Designing a nanobody against a family I36 peptidase inhibitor

The target, a peptidase inhibitor of family I36 from Nocardia mexicana (possibly one domain of the protein): MAVASAPVIAAAPAQAALECPYPNVCFYDDSGRRTGEFNDVTSEWQNIPPGAASHGARLAYNTRNDDVAYLRFEGGKQLCLPPGQVFDLSNGTLNGIRIAKSAKCE

The starting nanobody: QVQLVESGGGLVQPGGSLRLSCAASGSDALVWIMGWYRQAPGEQRESVASMSRSGRANYADSVKGRFTISRDNAKNTVALQMNSLKPEDTAVYYCHARVIRPPYYVDYWGQGTQVTVSS

Predicted complex (target, then binder):
Amino acid sequence: MAVASAPVIAAAPAQAALECPYPNVCFYDDSGRRTGEFNDVTSEWQNIPPGAASHGARLAYNTRNDDVAYLRFEGGKQLCLPPGQVFDLSNGTLNGIRIAKSAKCE
Amino acid sequence: QVQLVESGGGLVQPGGSLRLSCAASGSDALVWIMGWYRQAPGEQRESVASMSRSGRANYADSVKGRFTISRDNAKNTVALQMNSLKPEDTAVYYCHARVIRPPYYVDYWGQGTQVTVSS
């Protein structure tokens, strides 16, 4: 009696969405939980003060197509997060965001 | 694709120590979380310890004070120092990595390494 071997189908690695609906810029903590989202284009900084859920976030994801997000950190350092990109924020303590109508970091 | 290569399992007496190591290779994607899970026969796989890129560690209550996780971000390696081992620590230990590939994250698992704590 021949037992037909089914082809061995390698299981694809499990994957899941980062759960950041367009057009948000989303922030995440060390566990991968989304702690906040921002979508307003503003001329002024939107503060993320101590005690806010996204203060000191560990990851940022910009879902926008045409708008950069400027990120501000304790100590005054700033980074520009281009459309569609993710940044590892582990080297600073996030305290502000400003979404601008420029598609490129300058 | 990320591959996880584990080492360090074995047989040890109660009260003894083992060190598990795991290296992630094969991708330019951000390896965000690395850690260790374990599974004893007939049990569900459970988290033992994890560490973010920032160095923040989390431990299961049953291992706090006895196990120490460490991570080298440049090499994408994680290690688990297991001290004061007990028979209830007997399990297959799996390396885990959570890798960010926008708009997704992907969880990868090692093949597992047996740890047996027995007289």

The site includes the target's stretch from A11 to L18, which lies alongside the nanobody's CDR3, and a neighbouring surface formed by Y28 to G32, R58, L59, Y61 and residues from G84 to S90. Numbering runs sequentially along each chain rather than following an antibody scheme. All structures and effects here come from comparing computer predictions, and none has been measured. Each candidate is made from the working design, the best so far, and judged against it.

1. Problem: The binder's W32, in CDR1, rests against the target's Y28, G32 and L59. What follows from W to V at position 32? Solution: Computed binding goes down, and the candidate has no reliable bound arrangement. Valine is probably too small to cover the surface that tryptophan's double ring spans.

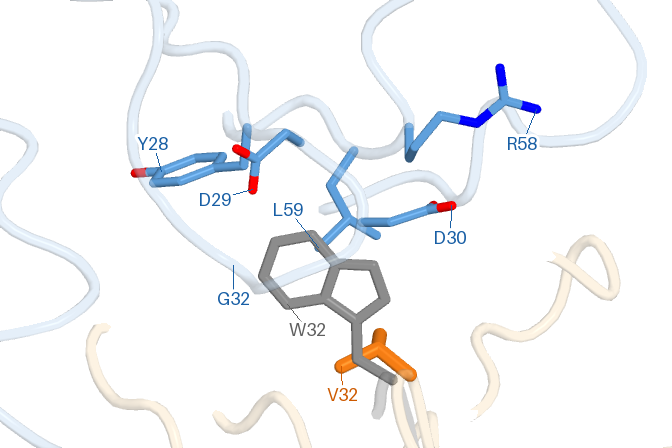
W to V at position 32 near the target's Y28, G32 and L59, with the old side chain gray, the new one orange and target residues blue. In every panel, a dashed line is a polar contact in that particular model; a bond that most other predictions lack is treated as absent in the text.

2. Problem: In CDR2, the binder's R53 forms a salt bridge with the target's D88. How does R to G at position 53 fare? Solution: The substitution is predicted to be harmless, though no improvement, so R53 stays. Glycine's backbone hydrogen-bonds to D88, which may compensate for the lost charge pair.

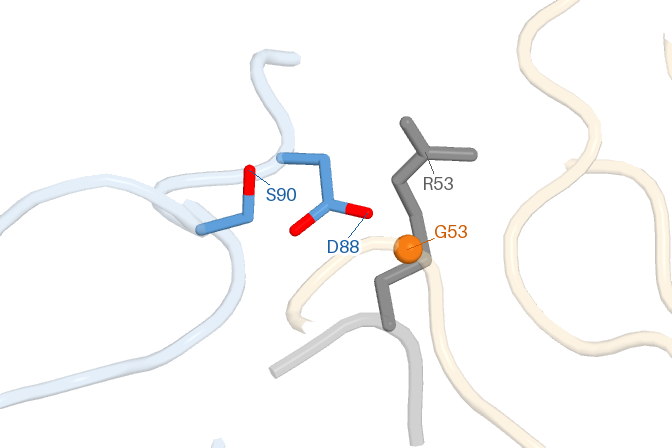
R to G at position 53, with the target's D88 and S90.

3. Problem: The binder's P103, in CDR3, shares a backbone hydrogen bond with the target's L18 and leans on its Y61. What does P to V at position 103 do? Solution: Predicted affinity decreases, and the model cannot place the nanobody with confidence. Proline restricts the backbone, so it may hold the loop in the shape needed to meet L18.

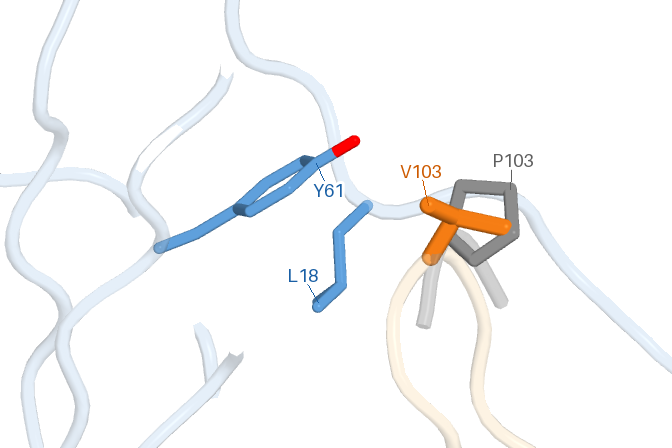
P to V at position 103, with the target's L18 and Y61.

4. Problem: The binder's S52, in CDR2, only grazes the target's D30. Does S to G at position 52 matter? Solution: Computed binding goes up, and this becomes the working design. Glycine also just grazes D30, but the binder's Y105 gains contact with the target's A17. Removing the side chain may let the loops settle differently, though the local contacts offer no explanation.

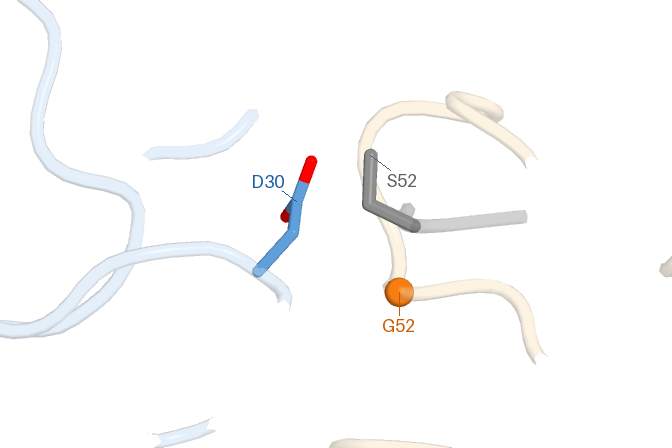
S to G at position 52, with the target's D30.

5. Problem: In CDR3, the binder's V106 sits against the target's P13 and Q15. What comes of V to T at position 106? Solution: The candidate is expected to be a stronger binder and is carried forward. Threonine keeps the P13 contact and loses the one with Q15. It resembles valine in shape, and its hydroxyl may better suit a partly polar setting, although no new hydrogen bond appears.

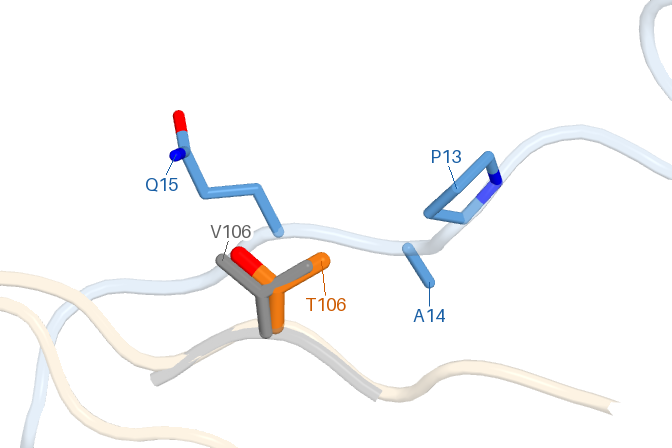
V to T at position 106, with the target's P13, A14 and Q15.

6. Problem: The binder's Y105 makes a backbone hydrogen bond with the target's A16 and lies against A16, A17 and L18. How does Y to L at position 105 compare? Solution: It brings a predicted loss. Leucine keeps the hydrogen bond but loses A17, while the binder's Y104 loses A16 and A17. A shorter, wholly nonpolar side chain may fit poorly here.

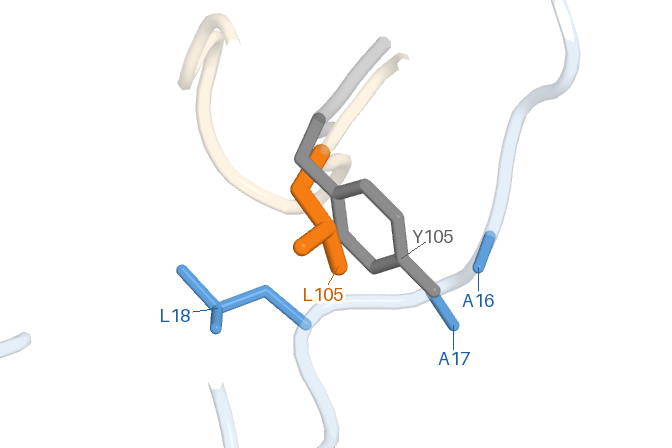
Y to L at position 105, with the target's A16, A17 and L18.

7. Problem: The binder's R56, in CDR2, now has only marginal contact with the target's D30. What is the effect of R to W at position 56? Solution: It is predicted to be harmful. Tryptophan does settle against D30, but a bulky, largely nonpolar ring is probably a poor neighbour for a carboxylate.

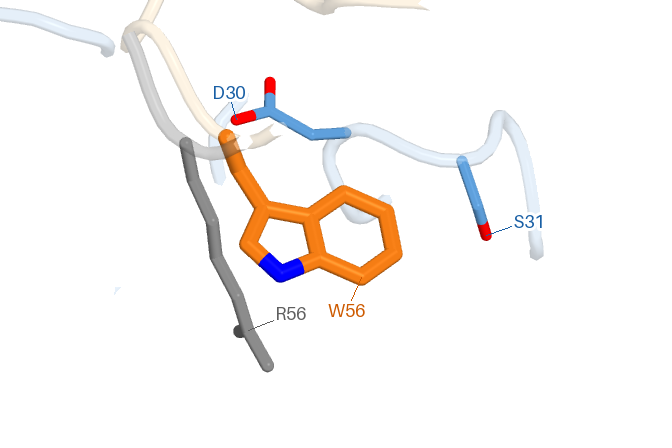
R to W at position 56, with the target's D30 and S31.

8. Problem: The binder's L30, in CDR1, brushes the target's L59, V86 and D88, while its S54, in CDR2, hydrogen-bonds to the target's D30 and touches R58. What happens with L to I at position 30 plus S to R at position 54? Solution: Predicted affinity decreases sharply. Isoleucine brushes only D88. Arginine trades the D30 bond for one to the backbone of the target's G56 and brings its positive charge close to R58. The binder's I100 and P102 also lose the target's V86 and Y61, respectively. Repulsion is a plausible cause, but neither substitution is tested alone.

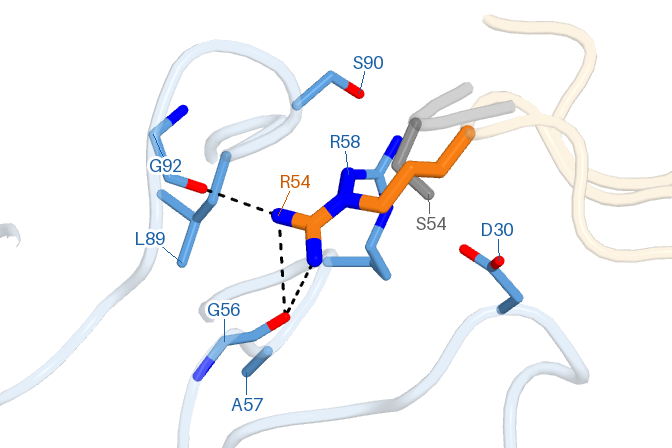
S to R at position 54, with target residues including D30, G56 and R58.

9. Problem: The binder's Y105 lies along the target's A16, A17 and L18. Where does Y to F at position 105 lead? Solution: Computed binding goes down. Phenylalanine keeps all these contacts and the backbone bond, so they do not explain the result. The missing hydroxyl suggests that a polar tip is useful here.

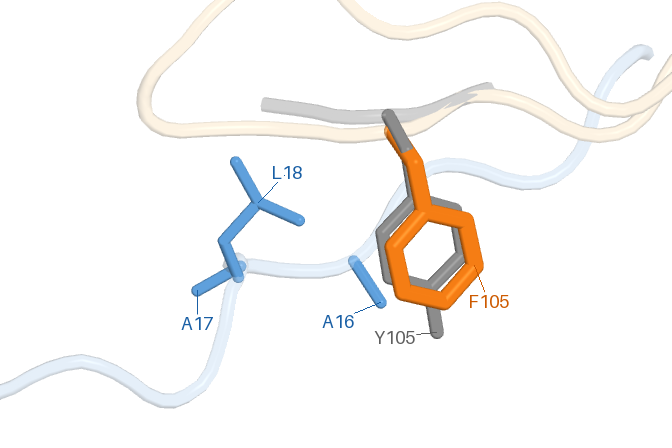
Y to F at position 105, with the target's A16, A17 and L18.

10. Problem: The binder's R56 skims the target's D30, and its Y104, in CDR3, covers the target's Q15, A16 and A17. What results from R to S at position 56 with Y to R at position 104? Solution: Predicted affinity holds about level, and neither is adopted. Serine touches D30, while the new arginine hydrogen-bonds to Q15 and keeps A16 but not A17. The binder's W32 gains the target's L18, and its T106 gains Q15. Gains and losses may cancel.

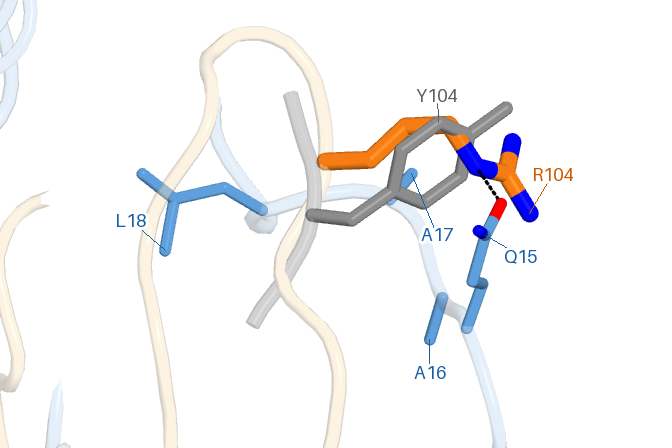
Y to R at position 104, with the target's Q15 to L18.

11. Problem: The binder's Y105 meets the target's A16 to L18. What does Y to N at position 105 bring? Solution: A weaker binder is expected. Only the backbone bond to A16 survives. Asparagine is polar but probably too short to lie along this stretch.

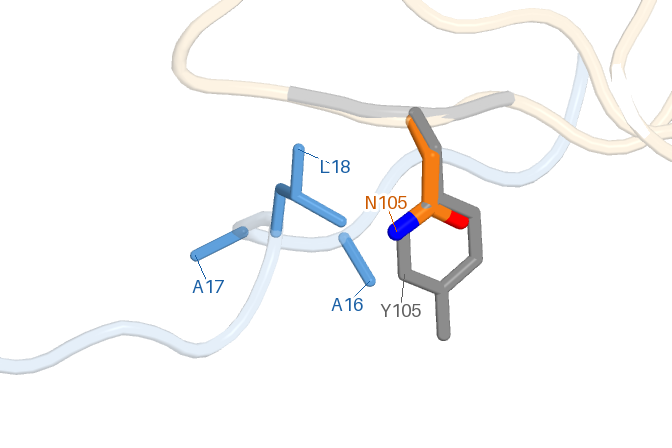
Y to N at position 105, with the target's A16, A17 and L18.

12. Problem: The binder's Y105 contacts the target's A16 to L18, and its T106 contacts the target's P13. How do Y to I at position 105 and T to V at position 106 work together? Solution: The predicted loss is large. Isoleucine keeps the backbone bond but rests only on L18, the binder's Y104 loses A16 and A17, and valine regains the target's Q15. Undoing candidate 5 probably contributes, as may another short, nonpolar residue at 105.

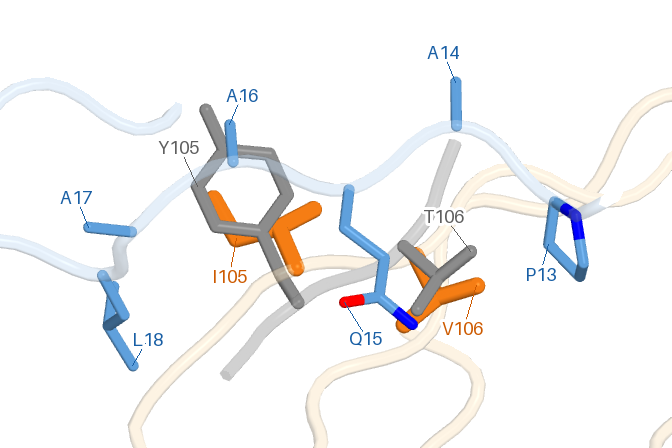
Y to I at position 105 and T to V at position 106, with the target's P13 to L18.

13. Problem: The binder's N58, in CDR2, has no consistent target contact, and its Y108, in CDR3, rests on the target's P13. What follows from N to D at position 58 with Y to R at position 108? Solution: Computed binding goes down. Aspartate likewise makes no lasting contact and arginine still meets P13, but the binder's D107 loses its backbone bond to the target's A14. A ring against proline may steady this end of the loop, though either substitution could be responsible.

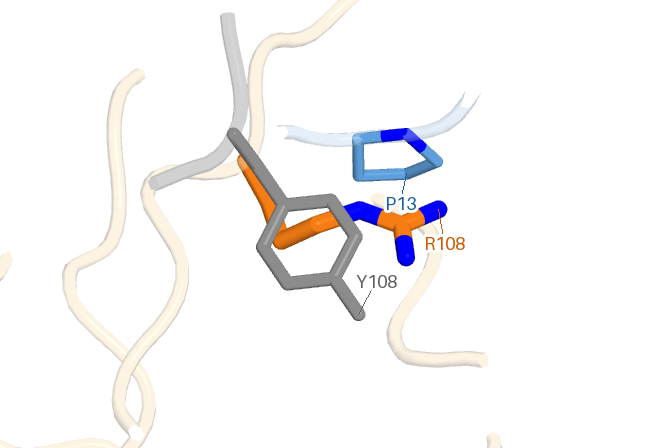
Y to R at position 108, with the target's P13.

14. Problem: The binder's W32 spans the target's Y28, G32 and L59. How does W to S at position 32 fare? Solution: It is predicted to be very harmful, and no dependable complex emerges. Small, polar serine presumably leaves this largely nonpolar patch uncovered.

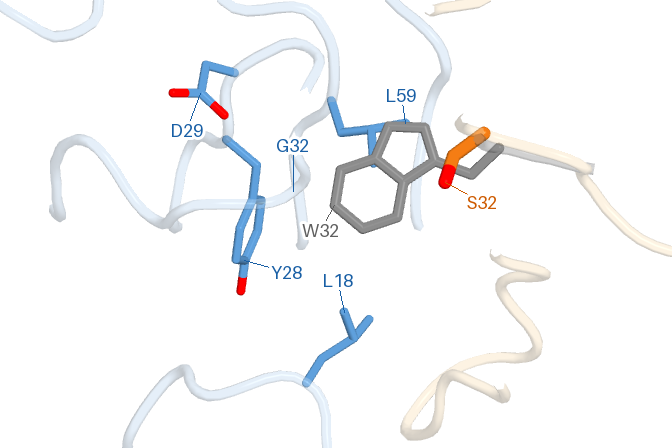
W to S at position 32, with target residues including Y28, G32 and L59.

15. Problem: The binder's D107, in CDR3, shares a backbone hydrogen bond with the target's A14. What does D to N at position 107 change? Solution: Computed binding is essentially unchanged, and D107 stays. The bond persists, and because it uses main-chain atoms, the side chain's charge probably matters little.

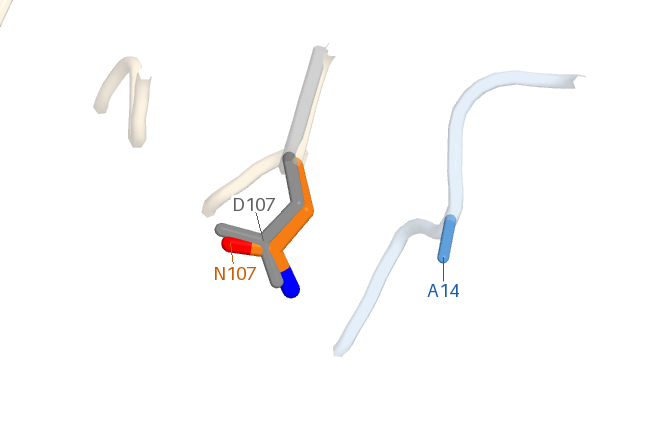
D to N at position 107, with the target's A14.

16. Problem: With the binder's W32 still against the target's Y28, G32 and L59, what comes of W to F at position 32? Solution: Predicted affinity decreases. Phenylalanine keeps L59 and picks up the target's R58, but loses Y28 and G32. A single ring seems unable to reach across the whole patch.

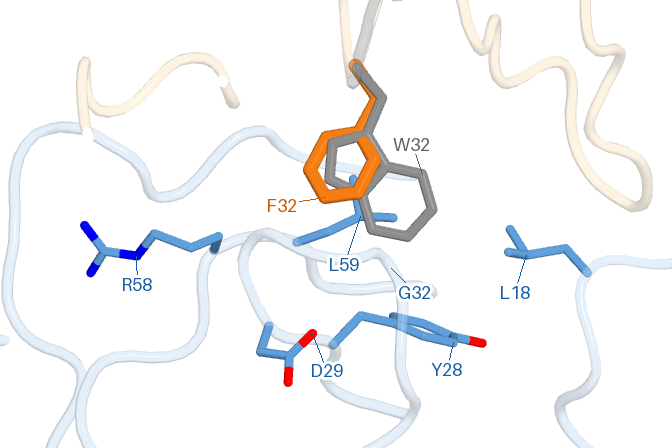
W to F at position 32, with target residues including Y28, G32, R58 and L59.

17. Problem: The binder's Y104 lies over the target's Q15, A16 and A17. What does Y to R at position 104 do alone? Solution: It is predicted to be harmless but no better, so Y104 remains. Arginine hydrogen-bonds to Q15 and touches A16, and the binder's T106 gains Q15, perhaps offsetting the loss of A17. This suggests that serine at 56 was also roughly neutral in candidate 10.

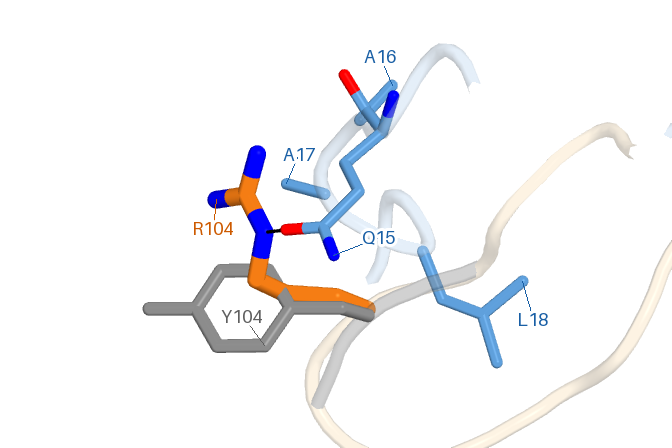
Y to R at position 104, with the target's Q15, A16, A17 and L18.

18. Problem: The binder's I100, in CDR3, touches the target's L18, L59 and V86, and its Y105 lies along the target's A16 to L18. What happens with I to V at position 100 and Y to R at position 105? Solution: The pair gives a predicted gain and becomes the working design. Valine keeps only V86, and arginine keeps only A16, backbone bond included. The binder's Y104 loses A16 and A17, while its T106 leaves the target's P13 to rest against and hydrogen-bond with Q15. That new bond may help, and arginine shares tyrosine's length and polar tip, but neither substitution can be credited alone.

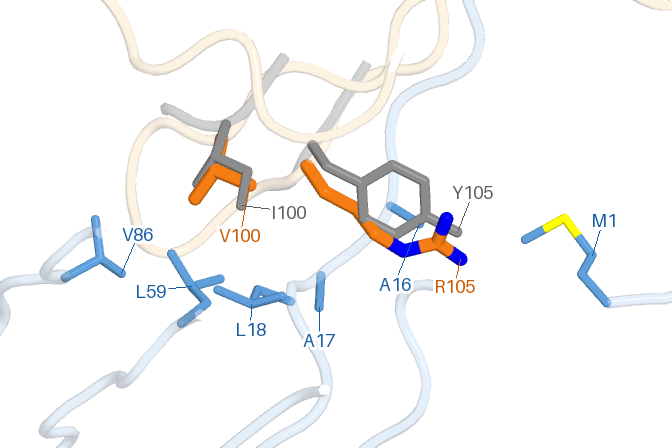
I to V at position 100 and Y to R at position 105, with target residues including A16, L18, L59 and V86.

The best design overall carries S to G at position 52, I to V at position 100, Y to R at position 105 and V to T at position 106. It is expected to be a far stronger binder than the start, and its interface is modelled with confidence.

Its sequence: QVQLVESGGGLVQPGGSLRLSCAASGSDALVWIMGWYRQAPGEQRESVASMGRSGRANYADSVKGRFTISRDNAKNTVALQMNSLKPEDTAVYYCHARVVRPPYRTDYWGQGTQVTVSS

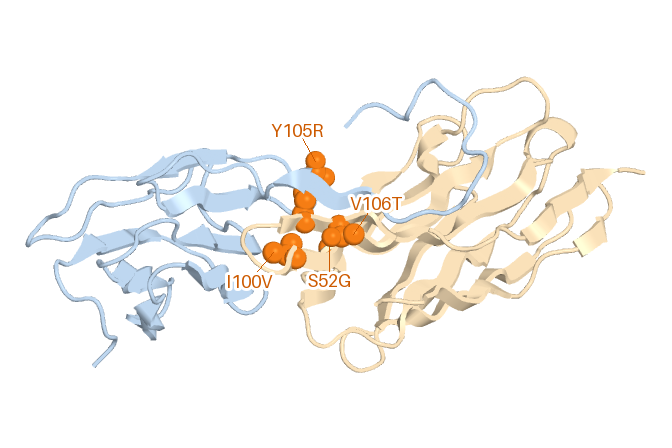
The final complex, with the target pale blue, the binder pale orange and side chains that differ from the start as orange spheres.

For this target, the predictions favor a CDR3 whose backbone pairs with the target's A14, A16 and L18 through binder positions 107, 105 and 103. They favor proline at 103, threonine at 106 beside the target's Q15, and a long, polar-tipped side chain at 105, either tyrosine or arginine, the latter tested only with valine at 100. Outside CDR3, they favor tryptophan at 32 over the target's Y28, G32 and L59, and glycine at 52. Serine at 54, bonded to the target's D30, and tyrosine at 108, on its P13, seem worth keeping, although both were replaced only in paired substitutions. Binder positions 53, 104 and 107 tolerate the alternatives tried.

The predictions argue against smaller residues at binder position 32, valine at 103, short or wholly nonpolar side chains at 105, tryptophan at 56 and, more tentatively, a positive charge at 54 near the target's R58.